Substitutions in a nanobody against a bacterial cold-shock domain protein

The site on this bacterial cold-shock domain (CSD) protein poses a mixed chemical problem. Two phenylalanines and a valine lie among charged and polar residues, mostly in loops, so a binder has to cover nonpolar surface while leaving the polar groups with water or another partner.

Target sequence: MSNKATGTVKWFNETKGFGFIQADSGEDLFAHFSEIQSSGFKVLNEGQRVSYVPGQGKKGPQATLITAI

Starting nanobody sequence: QVQLVESGGGLVQAGGSLRLSCAASGRTSDLAYMGWYRQAPGKQRELVAAITGVGNTDYGDFVKGRFTISRGNAKNTVYLQMNSLSVEDTAVYYCAAARPRPGGRVTTSVSRIDYWGQGTQVTVSS

Folding the sequences together gives this model.
Amino acid sequence: MSNKATGTVKWFNETKGFGFIQADSGEDLFAHFSEIQSSGFKVLNEGQRVSYVPGQGKKGPQATLITAI
Amino acid sequence: QVQLVESGGGLVQAGGSLRLSCAASGRTSDLAYMGWYRQAPGKQRELVAAITGVGNTDYGDFVKGRFTISRGNAKNTVYLQMNSLSVEDTAVYYCAAARPRPGGRVTTSVSRIDYWGQGTQVTVSS
Repeated sequence: MSNKATGTVKWFNETKGFGFIQADSGEDLFAHFSEIQSSGFKVLNEGQRVSYVPGQGKKGPQATLITAI
Repeated sequence: QVQLVESGGGLVQAGGSLRLSCAASGRTSDLAYMGWYRQAPGKQRELVAAITGVGNTDYGDFVKGRFTISRGNAKNTVYLQMNSLSVEDTAVYYCAAARPRPGGRVTTSVSRIDYWGQGTQVTVSS
């Protein structure tokens, strides 16, 4: 069952297009810009609150369908 | 510094297509993005499209899927594919580049552009 979770952006590198989200549950999840649900440039800011669907990527846990909250 | 050279402008019939190119030279390794802006007579310069080194893009609202920005293999060249052109697209098109800003958010406002090309005229006839 796929459920949305929430977390806080730990850091995001706009040039490289990725960063990490710290889940409210405590684990870190990889965040690639292609998963960000926004118009314009798909970027996140340190400290930004987000919702996402937890998933698995090639390098471990990954956030998908990332939405600002 | 950075020099930007546009090419590919010209006259095209309404409904037609045109491809613009921009080559950047000089100190290009740390650019945050490159893009295209346009200015029609009597109008303010406005965003057409912008692209980062990793392929993140932003488009002006008027584009509505008609134009596509892309990067060349060397990553210091950008292209603008313009389809379904109308008379309202007639303008001088400028290549632009911006350097990174501390603090996270990237904007495409005209005031944030660090480097401009000399512009290339696109004229769409009915």

All structures, and all verdicts on whether a substitution helps or harms binding, come from computation rather than measurement. Residues are numbered sequentially along each chain, not by an antibody scheme. Each variant is made from and compared with the running best, initially the starting nanobody, and its substitutions are kept only where stated.

1. D58Q replaces a CDR2 aspartate that rests against target G40 and F41. The variant ranks worse, and its contacts cannot be modelled reliably. Glutamine is both longer and uncharged, and either difference could be responsible.

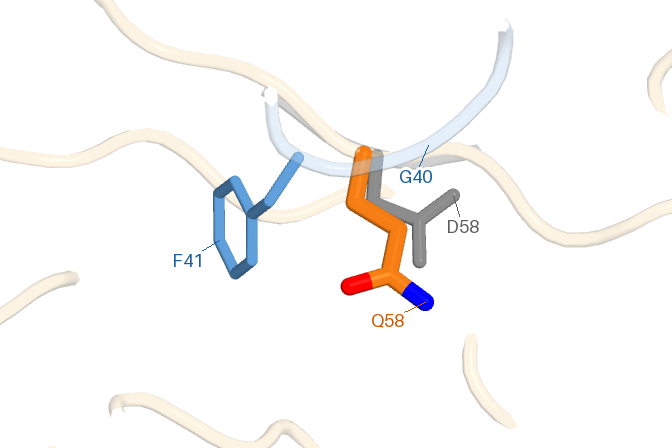
D58Q is shown beside target G40 and F41, with the old side chain in gray, the new one in orange and target residues in blue. Here and below, any dashes link polar atoms that lie close in one sampled model; the discussion ignores those that don't recur across predictions.

2. I51V and N56G shorten two CDR2 residues. I51 only grazes target F41, whereas N56 lies against target F33, F41 and K42 and hydrogen-bonds to the K42 backbone. The result is a large predicted loss, with no dependable structure. Removal of the asparagine amide is the likelier cause, although the two substitutions are not separated.

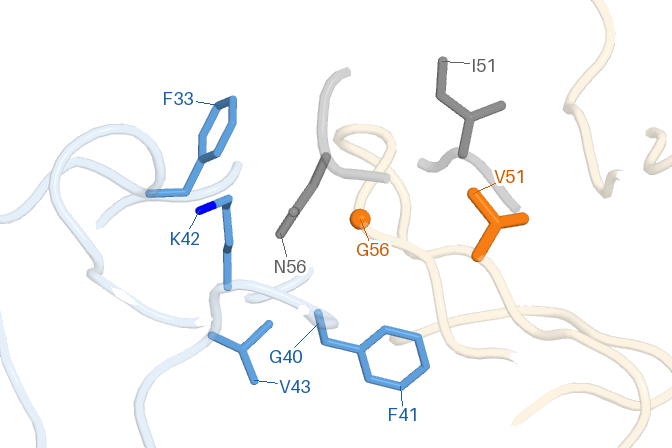
N56G and I51V are shown with target F33 and G40 to V43.

3. A50I and T52F enlarge two CDR2 side chains that both touch target F41. Together they are predicted to weaken binding greatly. The new arrangement is uncertain, but one or both bulkier residues may crowd the space that the target ring occupies.

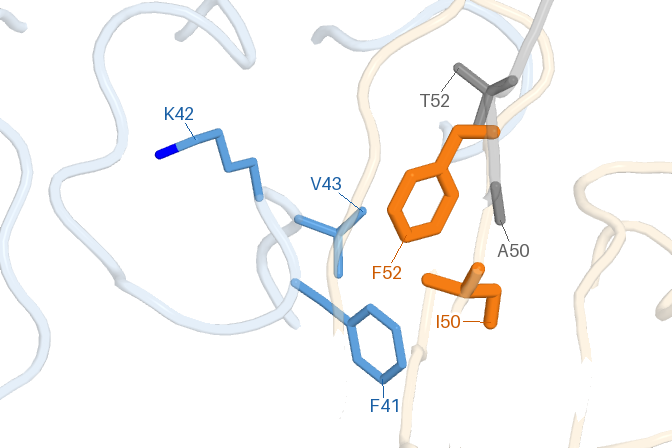
T52F and A50I appear beside target F41, K42 and V43.

4. Y33E puts an acid in place of the CDR1 tyrosine that lies against target F41. The predicted effect is strongly negative, and no trustworthy placement emerges. A carboxylate is costly to remove from water and is probably a poor substitute for an aromatic ring beside phenylalanine.

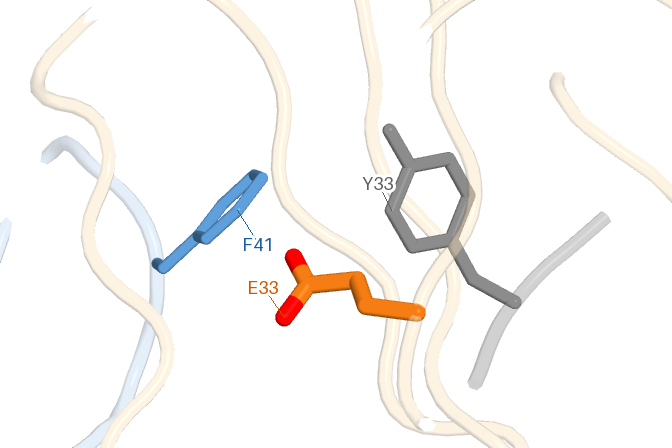
Y33E is shown next to target F41.

5. N56W installs an indole where the binder's asparagine meets target F33, F41 and K42. This variant is far inferior by the score. Its contacts are unresolved, but tryptophan is plausibly too large to sit among these residues and reproduce the hydrogen bond to the K42 backbone.

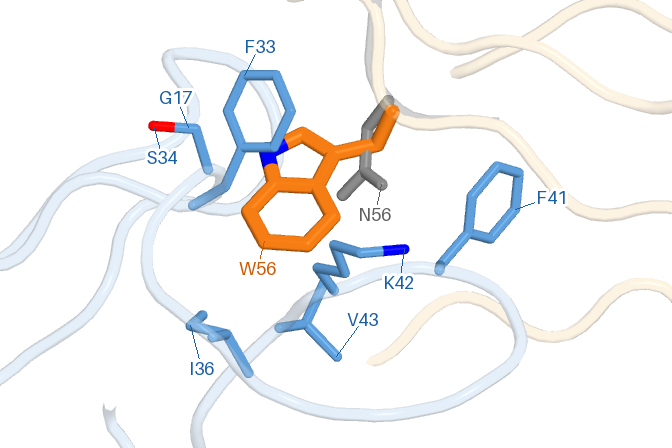
N56W is laid onto the earlier design's pose, near target F33, F41, K42 and V43.

6. D58E lengthens the binder's acid beside target G40 and F41 by one methylene. A predicted loss follows, without a reliable model of the complex. Since glutamate keeps the charge and glutamine removes it, yet both fall behind, their shared extra length is the more likely problem.

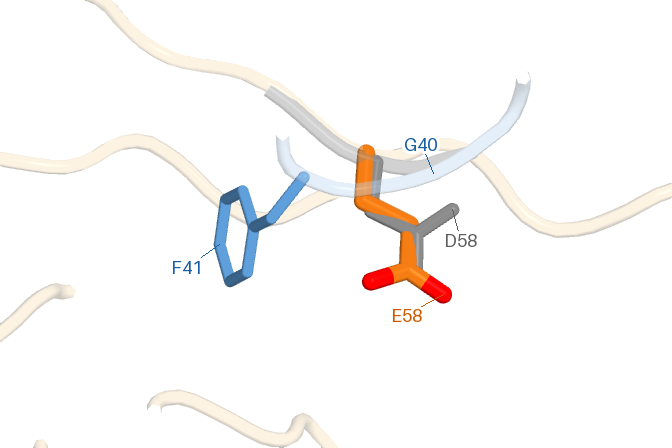
D58E appears with target G40 and F41.

7. V54M changes a CDR2 valine touching target K16 and F33, and V106Y changes a CDR3 valine touching target E14 and F41. The pair ranks worse than the running best. Either larger side chain might fit less well, but with no settled structure the loss cannot be assigned.

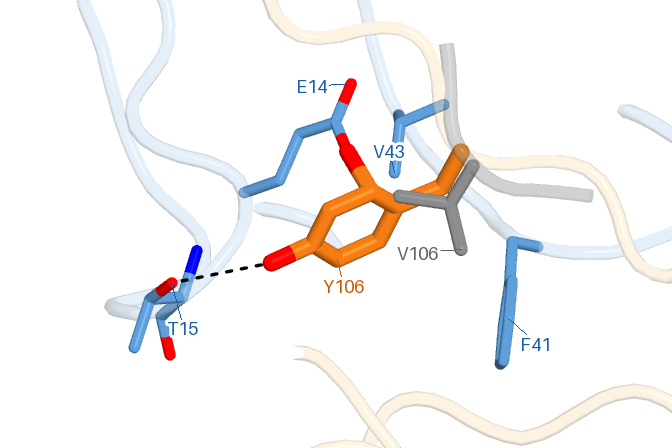
V106Y is shown among target E14, T15, F41 and V43.

8. Y33F removes the hydroxyl from the binder's tyrosine at target F41, while D58E extends the acid at target G40 and F41. The predicted effect is negative and the geometry uncertain. D58E alone gives a broadly similar loss, so this variant says little about whether the hydroxyl matters.

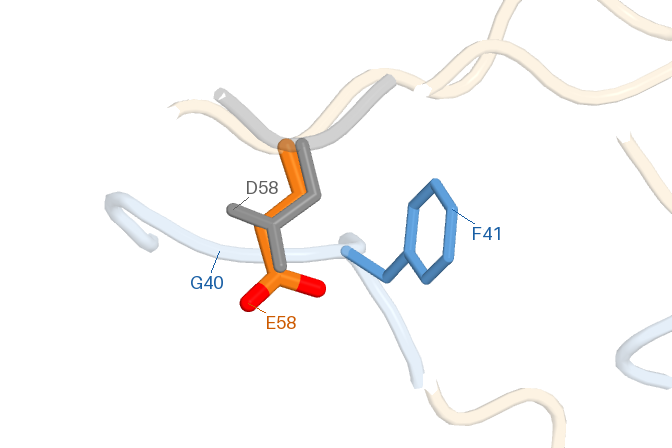
The D58E substitution of this pair is shown by target G40 and F41.

9. G55D adds an acid at a CDR2 glycine that only brushes target F33, and R105Q neutralizes a CDR3 arginine in contact with target N45. The combination is predicted to weaken binding. No new contacts can be trusted, and the cost could come from losing either glycine's backbone freedom or arginine's charge and reach.

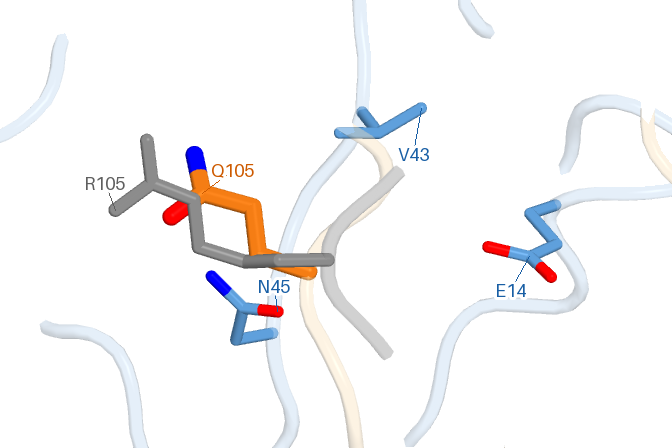
R105Q is shown with target E14, V43 and N45.

10. G55Y places a ring at the same glycine near target F33, again alongside R105Q at the contact with target N45. Here the predicted loss is large, and the complex is again poorly defined. Comparison with the preceding variant suggests that binder position 55 tolerates tyrosine less well than aspartate, perhaps because of its bulk.

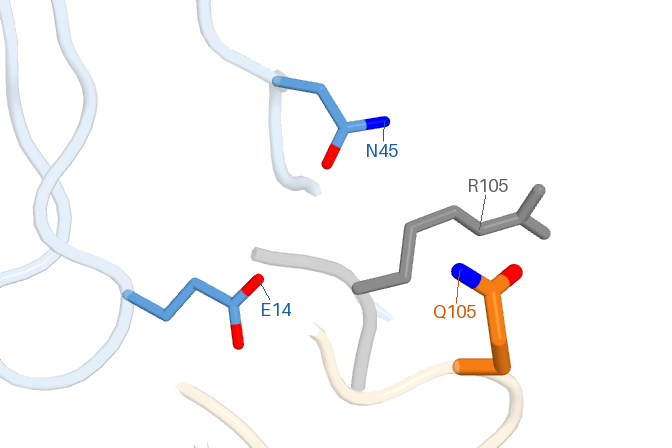
R105Q is shown near target E14 and N45, with the variant laid onto the earlier design's pose.

11. D58Y exchanges the binder's aspartate at target G40 and F41 for an aromatic residue. It ranks far worse and cannot be placed with confidence. Set beside the milder losses with glutamine and glutamate, this suggests limited room along the target loop, even for a ring that might otherwise suit phenylalanine.

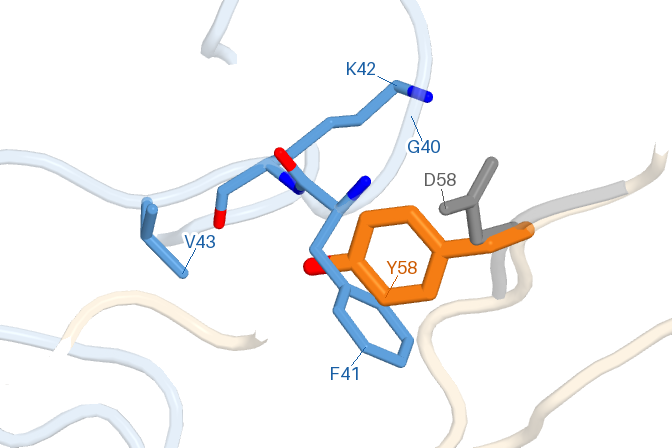
D58Y is overlaid on the earlier design's pose beside target G40 to V43.

12. N56G and D58S trim two CDR2 residues that between them touch target F33, G40, F41 and K42. The predicted effect is strongly negative, leaving no dependable contacts to inspect. Both variants containing N56G fare very poorly, which fits a need for the amide, but the contribution of serine remains unknown.

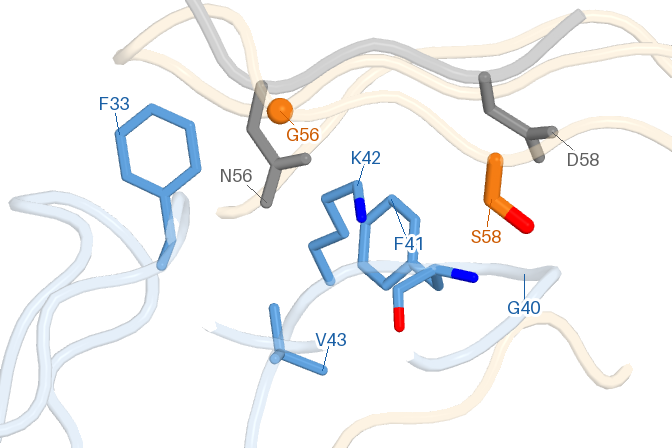
N56G and D58S appear with target F33 and G40 to V43.

13. Y33D substitutes a short acid for the CDR1 ring adjoining target F41. It is predicted to weaken binding severely. Although the structure is uncertain, the agreement with Y33E suggests that trading the ring for a negative charge is unfavorable at either side-chain length.

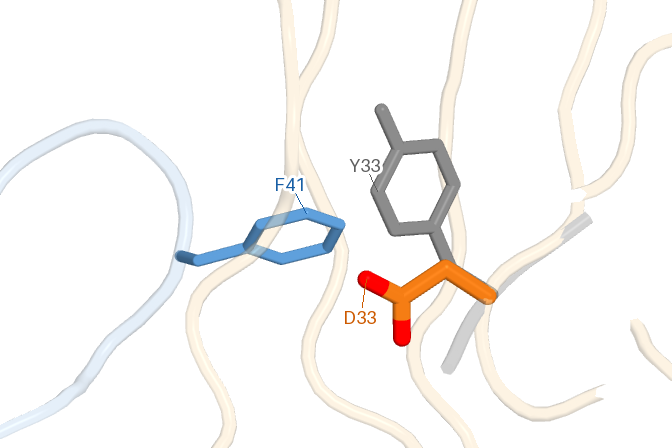
Y33D is laid onto the earlier design's pose next to target F41.

14. P100D replaces a CDR3 proline that has no consistent contact with the target. The variant gives a predicted gain and becomes the running best. D100 touches target T15 and hydrogen-bonds to it. Binder R105 now lies against target E14, forms a salt bridge with it and hydrogen-bonds to target N45, while binder Y33 loses its contact with target F41. The carboxylate supplies an acceptor that proline's side chain lacks, and removing the ring constraint may also let CDR3 position its arginine better.

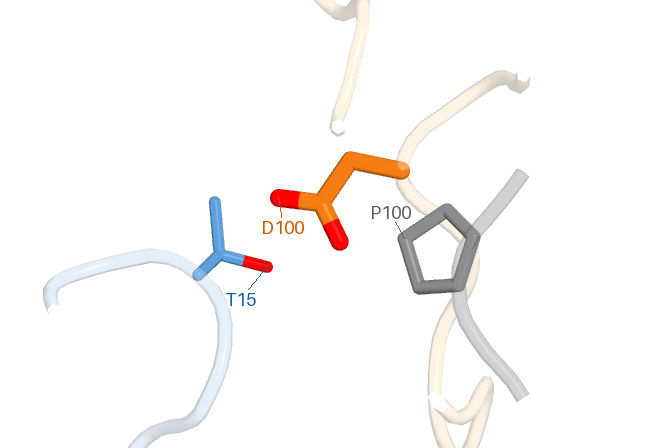
P100D is shown beside target T15.

15. R105E, made with D100 now in place, reverses the charge of the arginine that pairs with target E14 and hydrogen-bonds to target N45. The variant is inferior by the score. E105 keeps only a marginal contact with E14 and makes neither polar interaction. Their loss, with possible repulsion between the two acids, probably explains the result.

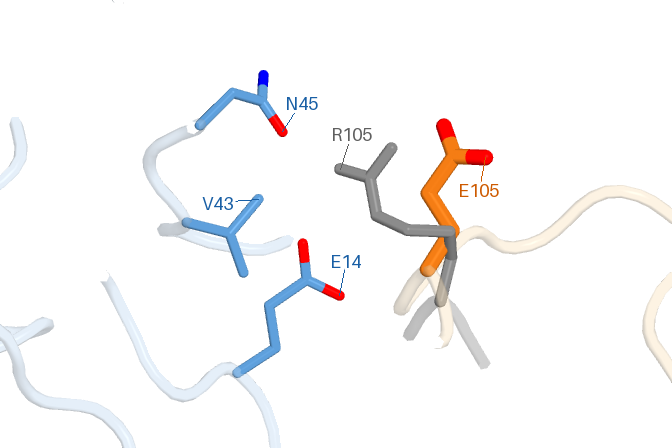
R105E appears with target E14, V43 and N45.

16. A32N alters a CDR1 alanine at the edge of target T15, and V54I enlarges the CDR2 valine against target K16 and F33. The outcome is a predicted loss. N32 has no persistent target contact, while I54 keeps both of the valine's partners and also reaches T15. Elsewhere, binder D100 no longer fits closely against T15, and binder A50 loses target F41. The added contact may come at the expense of existing ones, though neither substitution can be singled out.

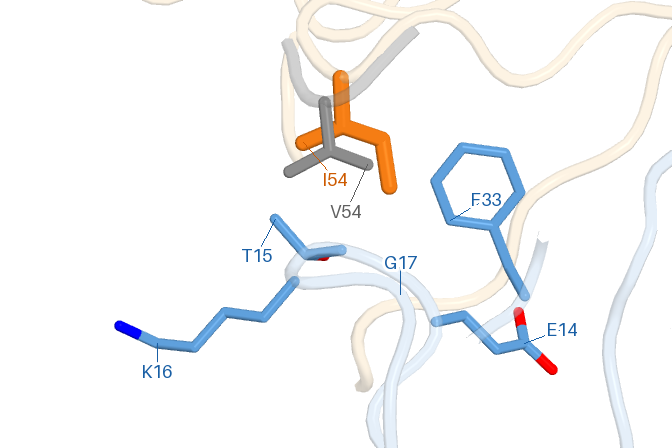
V54I is shown with target E14 to G17 and F33.

17. N56Y puts a phenol at the CDR2 position that contacts target F33, F41 and K42 and bonds to the K42 backbone. It ranks far worse than the running best and yields no reliable complex. As with tryptophan, added aromatic surface apparently cannot stand in for a compact amide that reaches the target main chain.

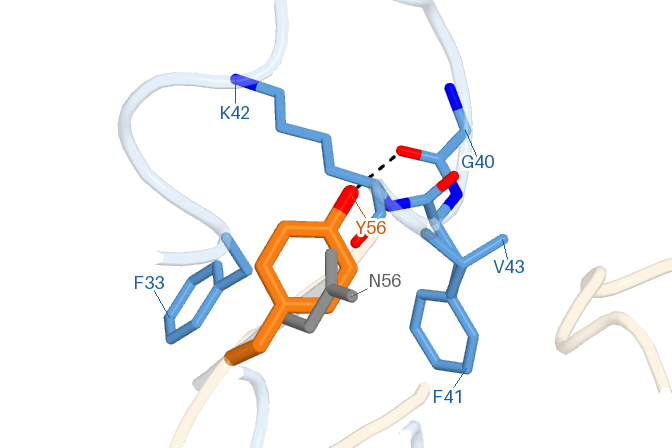
N56Y is shown among target F33 and G40 to V43.

18. R105Y replaces the binder's arginine, with its salt bridge to target E14 and hydrogen bond to target N45, by a neutral ring. The predicted effect is negative. Y105 only skims both partners, and binder D100 loses its close fit against target T15, although binder Y33 regains target F41. Together with R105E, this suggests that the position is best served by a long, positively charged hydrogen-bond donor.

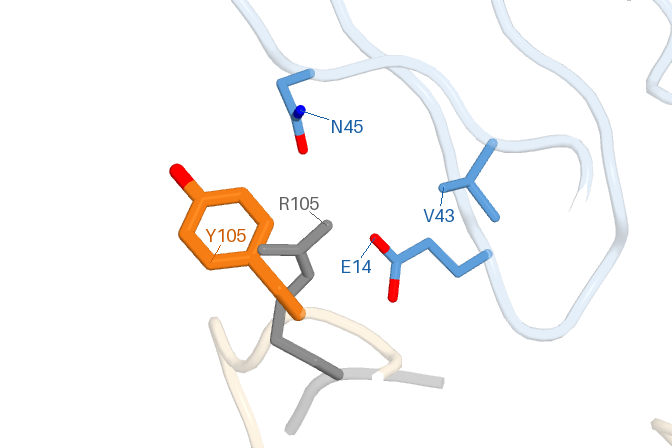
R105Y appears beside target E14, V43 and N45.

19. T57Y changes a CDR2 threonine in faint contact with target G40 and F41. V106L lengthens the CDR3 valine that touches target E14 and F41 and makes a backbone hydrogen bond to E14. The pair is predicted to strengthen binding greatly and becomes the running best. Y57 remains peripheral, while L106 keeps the valine's interactions and extends to target V43. Binder Y33 also returns to target F41. Fuller coverage of the nonpolar patch by leucine is a plausible reason, but neither substitution is tested alone, so the gain belongs to the pair.

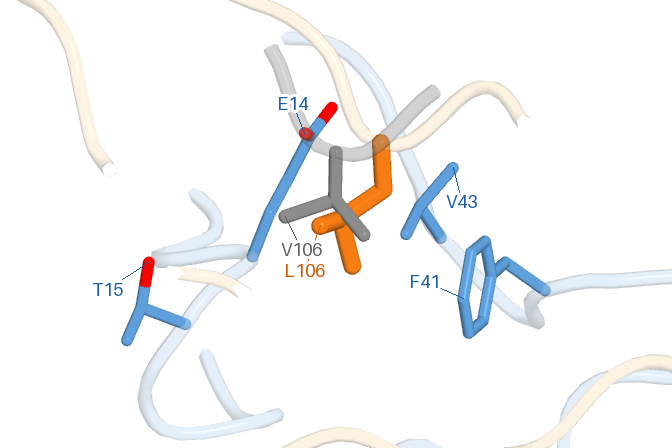
V106L is shown with target E14, T15, F41 and V43.

The best design overall carries T57Y, P100D and V106L. It ranks far better than the start, and its interface is predicted with moderate confidence.

Final nanobody sequence: QVQLVESGGGLVQAGGSLRLSCAASGRTSDLAYMGWYRQAPGKQRELVAAITGVGNYDYGDFVKGRFTISRGNAKNTVYLQMNSLSVEDTAVYYCAAARDRPGGRLTTSVSRIDYWGQGTQVTVSS

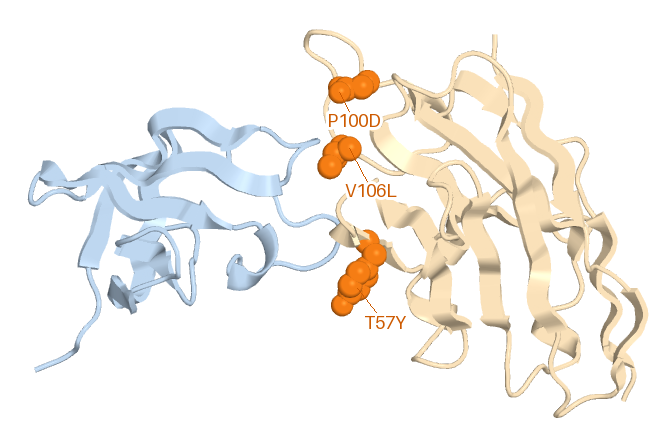
The final complex is shown with the target in pale blue, the binder in pale orange and the side chains that differ from the start as orange spheres.

The predictions favor a binder that surrounds target F41, here with Y33, T52, N56, L106 and T108. Binder position 56 is best served by asparagine, which fits between target F33 and F41 and hydrogen-bonds to the K42 backbone. Tyrosine is preferred to an acid at binder position 33, and the short aspartate at 58, beside target G40, is preferred to longer residues. Binder V54 covers target K16 and F33.

In CDR3, the predictions favor matching the target's polar loops, with aspartate at 100 for target T15 and arginine at 105 for target E14 and N45. Leucine at 106 extends the nonpolar contact to target V43 and is favored in combination with tyrosine at 57.

The binder substitutions most clearly disfavored are acids at 33, large rings at 56, longer side chains at 58, and glutamate or tyrosine at 105. Glycine at 56 and added bulk at 50, 52, 54 or 55 also accompany predicted losses, although that evidence comes only from paired substitutions.